The starting design is a 71-residue minibinder that sits against the strands and nearby loops of its target, Coenzyme Q-binding protein COQ10 START domain-containing protein. Every structure and binding effect described here is computed, not measured.

Target sequence: MATIKKSALVLYSAADMYALVNDIEAYPQFLPWCRSAYTCNRTEDELRATIELAKGGVHKTFTTSNRMQKHKMIDLRLLEGPFKRLEGYWRFEPLRADASKVSLDMEFEFSNQLLRMAVEPVFKQIANSLVDAFCKRAVDLYGKR

Starting design: SKENRRDKKIARELIRKVRKMRKAGTPQKEIEIFVVDFGRENPNIQKYLIGYQPQDEEDLRKFEKDLDKIQ

Backbone model:
């Protein structure tokens, strides 16, 4: 079992950062490892997301069920993929009207030892880079502050 | 460059203040607000603060190492 705990302080509102992370179909524009990203069954508080990961010789697709609280959190659970288990929890905490703390907690386990050996190093690198990647995307989209 | 040396000096001042706040027992949320306010007051160092998370002394030491690498 692997765990990821990352956070960052940013000069963008919790609402702005939530919108970045919840705009899943935009992921291929700025995440080099993300070959494609689709959503379906979208409502204000739920969606399903399918992510195609391609990095370092690894090519895998997985699907999550996401539950959201607008501007506050995104909870993701595995529906299909090379994992025995995948759980993620994004939090967006306001610090000021135009500043926030963005956090990602993630736990995952691959279906078997061969998948773990082949995929885990790449996926762990990707997961550890996510918060920083969204911080950099915020600068690109919203401008320097 | 002169600008990088000045910016690194300001960033190190932030680190020193955060350490002092931690030793004084300042609640974590107050430290986080201080960091974002410091970044707003010092726009030229915001580039060094991307991804910074002042959770513990390990985070501060990593930030210092990263600053030392900047020319």
């Amino acid at each position: 079992m692997a765990t990821i705990k990352k956070s960052a302080l940013v000069l963008y509102s919790a609402a702005d950062m939530y919108a970045l992370v919840n705009d899943i179909e935009a992921y291929p524009q700025f995440l080099p490892w993300c070959r494609s990203a689709y959503t379906c069954n979208r409502t204000e508080d739920e969606l399903r997301a399918t992510i195609e990961l391609a990095k370092g010789g690894v090519h895998k697709t997985f699907t999550t069920s996401n539950r959201m609280q607008k501007h506050k959190m995104i909870d993701l659970r595995l529906l299909e993929g090379p994992f025995k288990r995948l759980e993620g929890y994004w939090r967006f905490e306001p610090l000021r009207a135009d500043a926030s703390k963005v956090s990602l907690d993630m736990e995952f386990e691959f279906s078997n030892q061969l998948l773990r050996m082949a995929v885990e190093p790449v996926f762990k690198q990707i997961a550890n880079s996510l918060v920083d990647a969204f911080c950099k995307r915020a600068v690109d989209l919203y401008g320097k502050r | 460059s002169k600008e990088n040396r000045r910016d690194k000096k300001i960033a190190r001042e932030l680190i020193r203040k955060v350490r002092k706040m931690r030793k004084a027992g300042t609640p974590q949320k107050e430290i986080e607000i201080f960091v974002v306010d410091f970044g707003r007051e010092n726009p030229n160092i915001q580039k060094y603060l991307i991804g910074y998370q002042p959770q513990d002394e390990e985070d501060l030491r990593k930030f210092e190492k990263d600053l030392d690498k900047i020319q």

The binder's second helix lays K29, E32, I33, V35 and V36 over a patch formed by target L9, L95 and A99. Binder E32, D37 and R40 make salt bridges with target K101, R96 and D98, respectively. From the third helix, Q46 reaches target L11 and R145, and the following loop runs alongside target S7 and L9. Each variant is made from and compared with the parent, meaning the best design so far.

Q: What does Q53D do in the binder's loop?

A: It is predicted to be tolerated, with no clear gain, so the parent stays. Aspartate touches and hydrogen-bonds to target S7 just as glutamine does. A salt bridge also appears between binder D59 and target K6, without evident benefit.

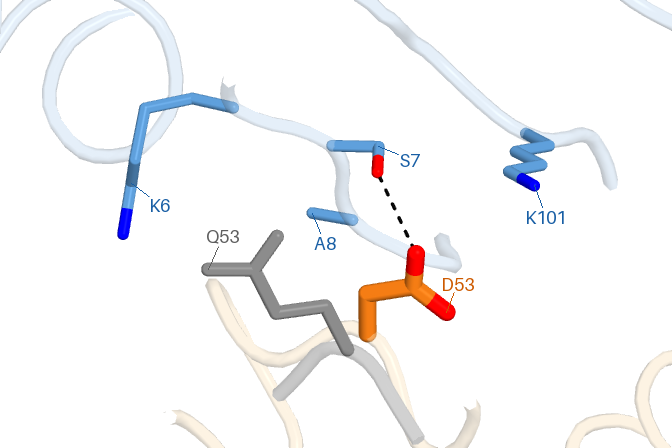
Q53D near target K6, S7 and A8, with the old side chain in gray, the new one in orange and target residues in blue. Dashes in these pictures mark polar contacts in a single prediction; the text follows the consensus of the predictions, so the two can differ.

Q: What happens when E32R reverses a charge on the second helix?

A: Binding is predicted to weaken, and the mutation is dropped. Arginine still lies against target L9, L95 and K101, but the glutamate's salt bridge with K101 gives way to two neighboring positive charges. That exchange of attraction for repulsion probably accounts for the loss.

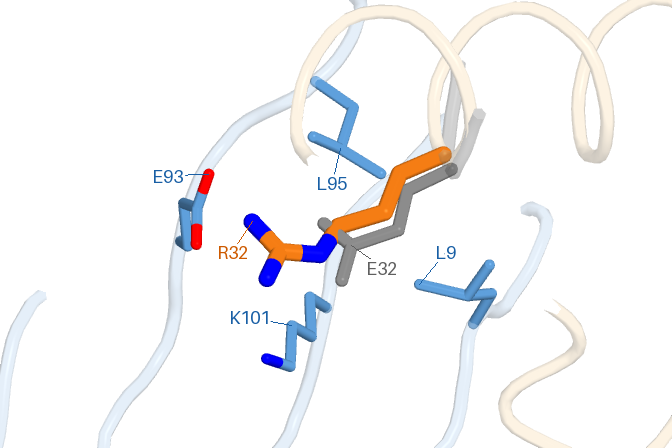
E32R beside target L9, E93, L95 and K101.

Q: How does the binder fare with K29W/V36W/D37Q/G51H?

A: The combination is predicted to be severely damaging and is discarded. In the parent, K29 and V36 rest on target L95, D37 pairs with target R96, and loop residue G51 grazes target S7 and A8. The variant cannot be placed reliably on the target, so its contacts are unknown. Added bulk and a lost charge are plausible causes, but no single mutation can be blamed.

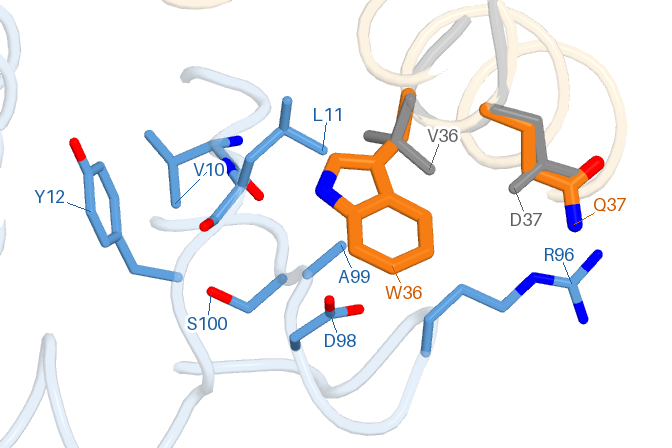
V36W and D37Q, with the variant overlaid on the parent's pose, near target L11, R96, D98 and A99.

Q: Does S1Q, at the binder's N-terminus, matter?

A: Predicted binding is essentially unchanged, and serine stays. Neither side chain makes lasting contact with the target. Binder V36 slips off target L95 at no apparent cost.

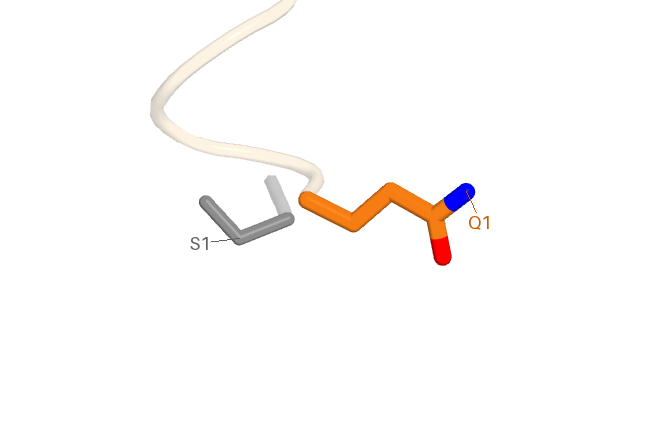
S1Q, with no target residue close enough to draw.

Q: What comes of R40F/E41A/Q53R/Q55E, spanning the second helix and the loop?

A: This variant is predicted to strengthen binding and becomes the parent. F40 trades the salt bridge with target D98 for packing against target L11, D98, A99 and R145, where an aromatic ring can cover nonpolar surface. Binder position 41 remains out of contact. R53 loses the hydrogen bond to target S7 but lies against S7 and A8, while E55 keeps its own bond to S7. Binder I50 also gains contact with target C135 and V139. The credit belongs to the mutations as a group.

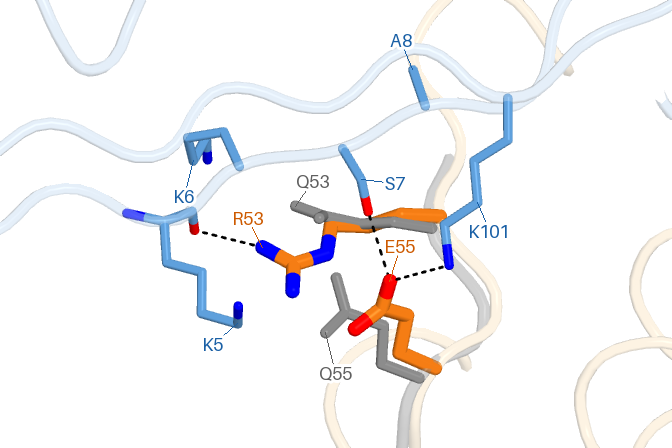
Q53R and Q55E near target K6, S7, A8 and K101.

Q: How does this parent respond to E32D/D37H/L49I/E55F?

A: The set is predicted to impair binding greatly and is not kept. D32 preserves the salt bridge with target K101, but H37 replaces the one with target R96 by a hydrogen bond and packing. I49 loses a faint contact with target L9, and F55 gives up the hydrogen bond to target S7. The changes at binder positions 37 and 55 are reasonable suspects, although this variant cannot separate them from the others.

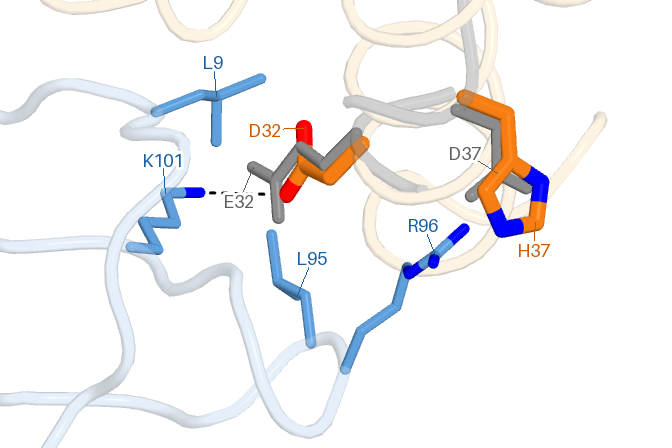
E32D and D37H with target L9, L95, R96 and K101.

Q: What about D37R on its own?

A: A large drop in binding is predicted, so aspartate stays. Its salt bridge with target R96 is replaced by one arginine facing another. Along the same helix, V36 loses target L9 and F40 loses target A99, suggesting that the repulsion also disturbs neighboring packing.

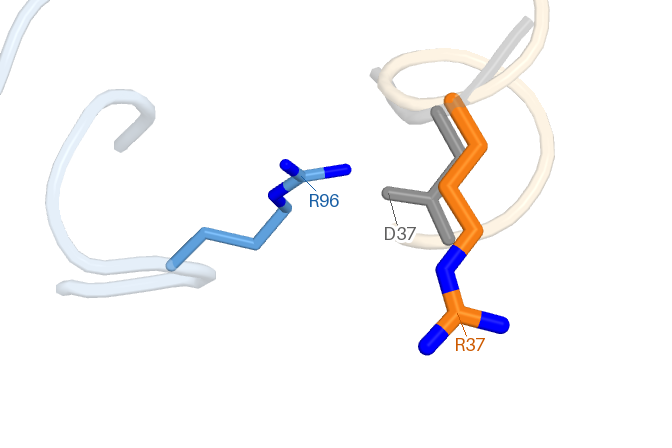
D37R opposite target R96.

Q: What is the effect of P54F in the loop?

A: It is predicted to be advantageous and is carried forward. Proline only brushes target L9 in the parent, whereas phenylalanine packs against it. Binder G51 gains a backbone hydrogen bond with that leucine, and E32 regains target L95, although V36 and I50 give up some packing. The benefit may come from covering the leucine, from freeing the backbone of proline's constraint, or from both.

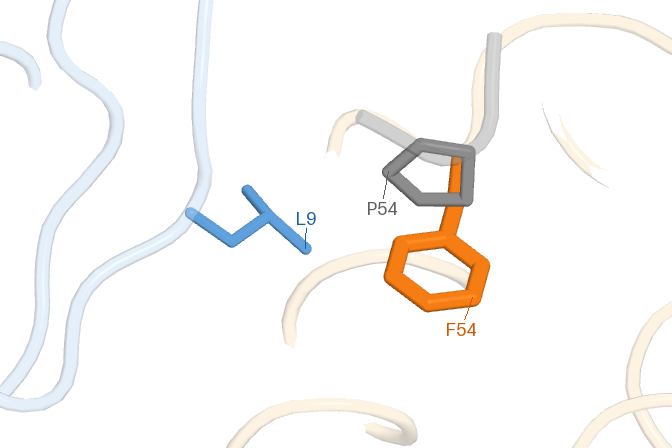
P54F next to target L9.

Q: Does K29R change things on the second helix?

A: The swap is predicted to be neutral, leaving the parent in place. Lysine's packing against target L95 is exchanged for a salt bridge with target E93 and a hydrogen bond to the backbone of target P94. The two arrangements appear to be worth about the same.

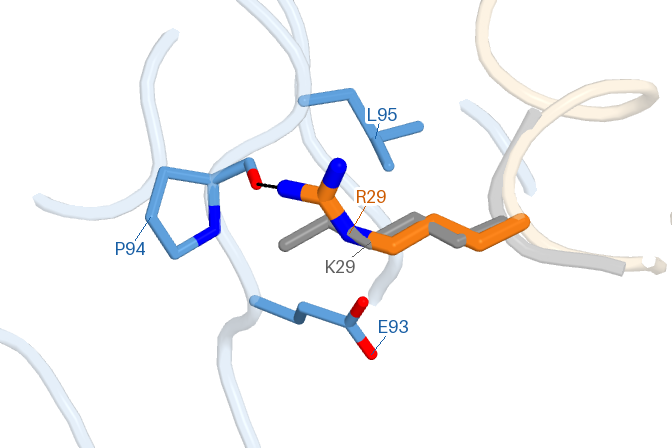
K29R near target E93, P94 and L95.

Q: What happens when Y52V removes an aromatic ring from the loop?

A: Valine is predicted to be tolerated, but is not adopted. It only skims target A8 and L9, and the backbone hydrogen bonds from binder positions 51 and 52 to L9 disappear. Binder I50 regains target C135, yet the contacts do not clearly explain why these losses cost so little.

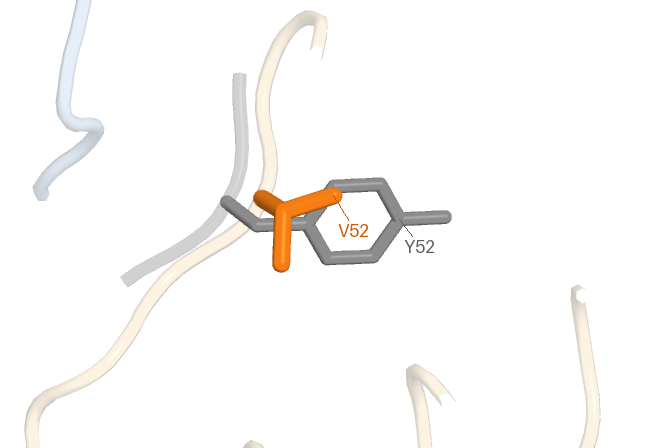
Y52V, with no target residue near enough to be shown.

Q: How does F54V compare with the parent?

A: Predicted binding is about the same, and F54 stays. Valine makes only glancing contact with target L9, and binder E55 loses its bond to target S7, while F40 picks up target R145. The ring therefore seems dispensable, and part of the earlier gain may have come from removing proline.

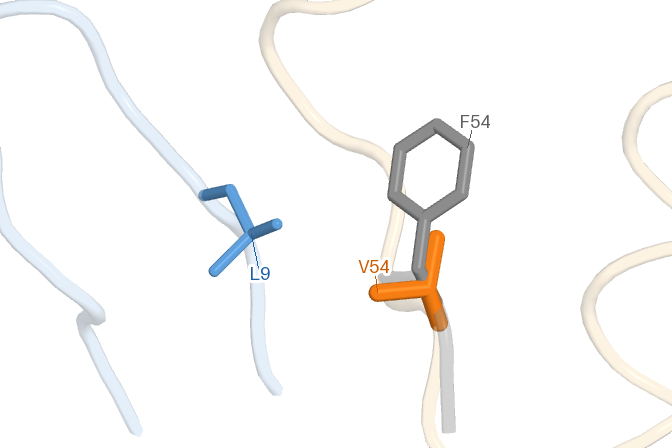
F54V beside target L9.

Q: And F54R, at the same position?

A: Arginine is predicted to weaken binding and is rejected. It makes no persistent target contact, and binder G51 and Y52 both lose their backbone bonds to target L9. Since Y52V loses those bonds without a penalty, the poor match between a charged side chain and the leucine is likely part of the explanation.

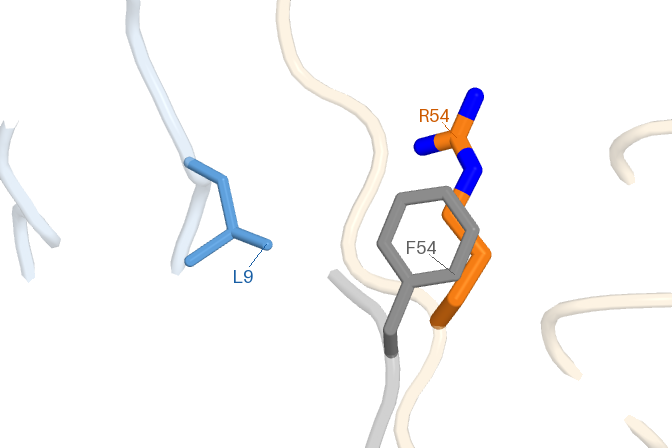
F54R beside target L9.

Q: What does V35Q do on the second helix?

A: It is predicted to be highly damaging, so valine remains. Glutamine still touches target L9, but binder F54 loses that leucine, K29 loses target L95, and E55 loses its bond to target S7. A longer, polar side chain probably fits badly in this nonpolar cluster, where its amide would be hard to satisfy with hydrogen bonds.

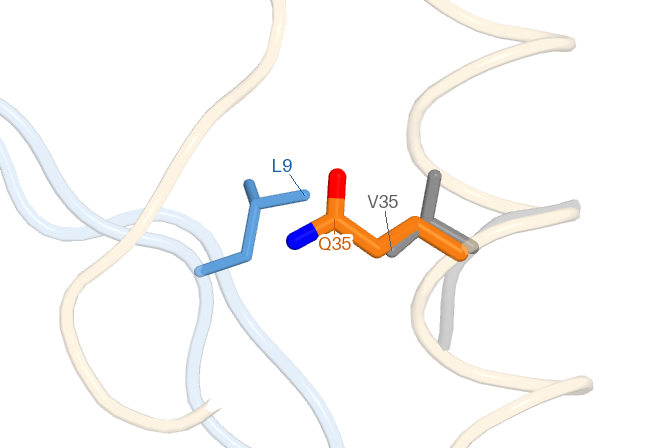
V35Q next to target L9.

Q: What follows from F40S, farther along that helix?

A: Serine is predicted to impair binding, and the parent stands. Phenylalanine covers target L11, D98 and A99, whereas serine scarcely reaches L11. Binder G51 also loses its backbone bond to target L9. The small side chain seems to offer nothing in return for the lost packing.

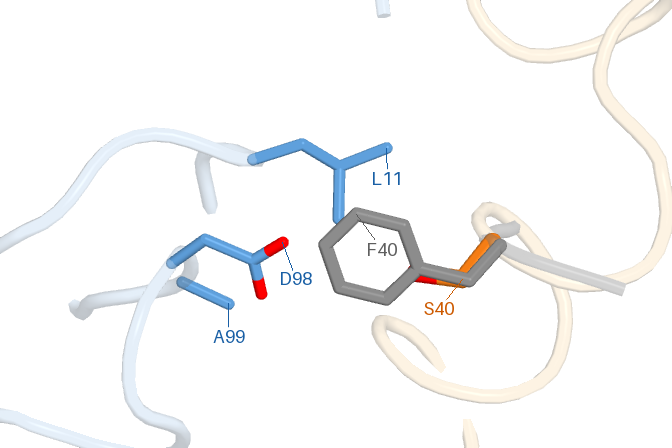
F40S facing target L11, D98 and A99.

Q: How does K29E/F40R/R53S/E55Q fare?

A: Together these mutations are predicted to be tolerated, and none is carried forward. E29 and Q55 retain only faint contact with target L95 and S7, respectively. However, R40 restores the salt bridge with target D98, and S53 hydrogen-bonds to target S7. These gains may offset the losses, which hints that arginine can do a job at binder position 40 that serine cannot.

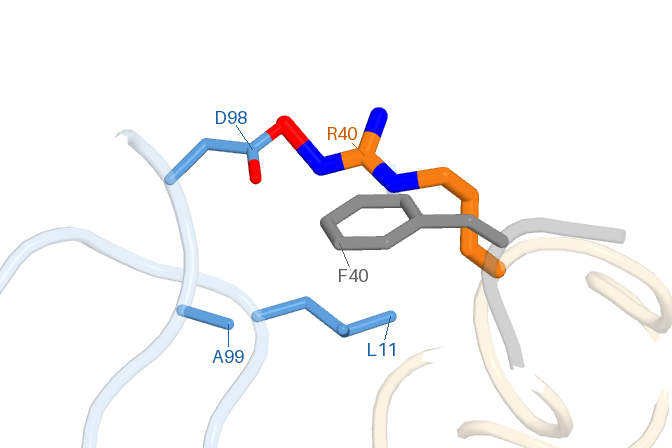
F40R facing target L11, D98 and A99.

Q: Does I33Y make a difference on the second helix?

A: No clear change in binding is predicted, and isoleucine stays. Tyrosine keeps the contact with target L95 and extends to target R96, while binder K29 loses L95. There appears to be room for a larger residue, but no net reward.

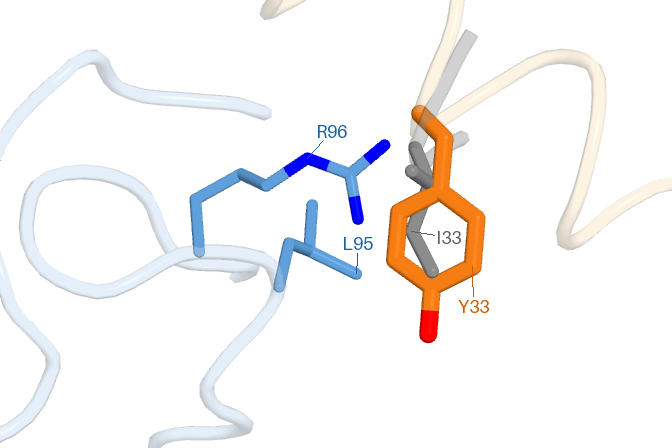
I33Y near target L95 and R96.

Q: What is the result of E55P in the loop?

A: It is predicted to weaken binding sharply and is discarded. The parent's glutamate hydrogen-bonds to target S7 and forms a salt bridge with target K101, and proline does neither. Binder G51 and F54 also lose their hold on target L9, while R53 comes close to the like charge of K101. Proline probably reshapes the loop as well as removing its polar anchor.

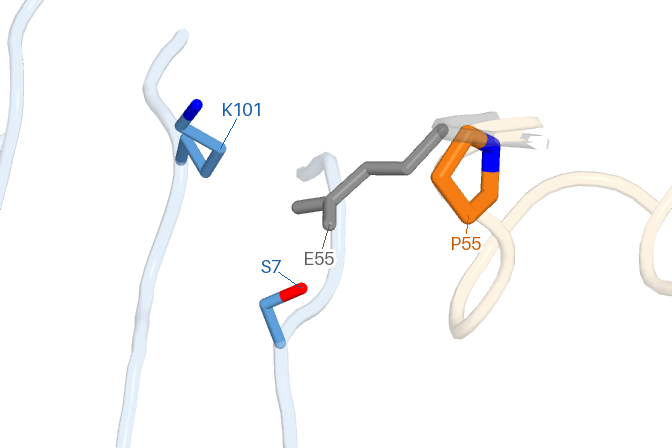
E55P near target S7 and K101.

Q: What does Q46Y do on the third helix?

A: Tyrosine is predicted to impair binding, so glutamine is retained. The new side chain touches target V10, L11, Y12 and V139 and hydrogen-bonds to the L11 backbone, but it abandons glutamine's packing and backbone bond with target R145. Binder G51 and F54 also lose their contacts with target L9. A broader footprint for one residue apparently does not repay what it displaces.

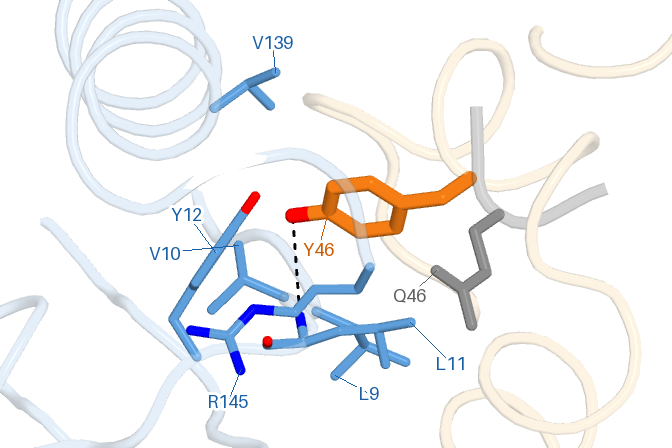
Q46Y among target V10, L11, Y12, V139 and R145.

Q: Does D7N, on the binder's first helix, matter?

A: It is predicted to improve binding and becomes the parent. Neither aspartate nor asparagine holds a contact with the target, although binder V36 now packs against target L9 and F40 against target R145. Removing a negative charge may act indirectly, but the contacts do not show how.

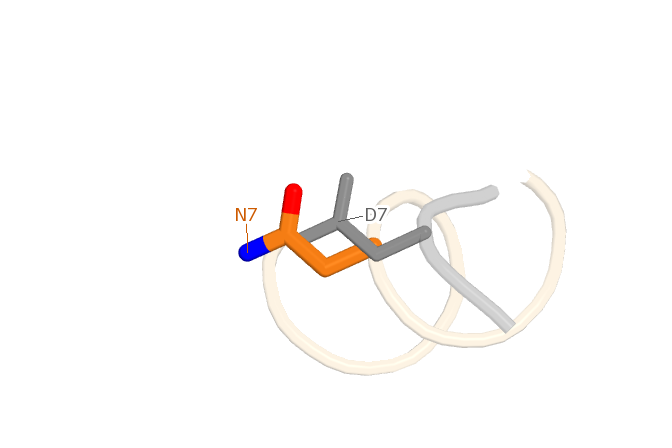
D7N, with no target residue close enough to draw.

The best design overall is D7N/R40F/E41A/Q53R/P54F/Q55E. It is predicted to bind far better than the starting design, and its interface is modelled with confidence.

Final sequence: SKENRRNKKIARELIRKVRKMRKAGTPQKEIEIFVVDFGFANPNIQKYLIGYRFEDEEDLRKFEKDLDKIQ

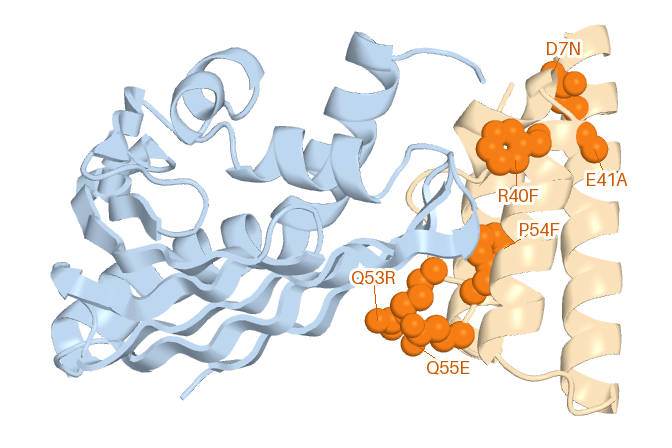
The whole final complex, with the target in pale blue, the binder in pale orange and side chains that differ from the start as orange spheres.

The predictions favor a binder that covers target L9, L11, L95 and A99 with nonpolar side chains. Here that means valines at binder positions 35 and 36, isoleucine or tyrosine at 33, and phenylalanine at 40, though arginine paired with target D98 may be an alternative there. In the loop, I50 rests on target V10, L11, Y12 and V139, position 54 suits phenylalanine or valine, and the backbone at 51 and 52 pairs with target L9, although that pairing is not always needed.

Around this patch, they favor matched polar partners: binder E32 with target K101, D37 with target R96, E55 with target S7 and K101, and Q46 with the backbone of target R145. Binder positions 29, 52 and 53 allow some variation. The predictions disfavor arginine at 32, 37 or 54, glutamine at 35, serine at 40, tyrosine at 46 and proline at 55, and they suggest caution about adding several bulky residues to the interface at once.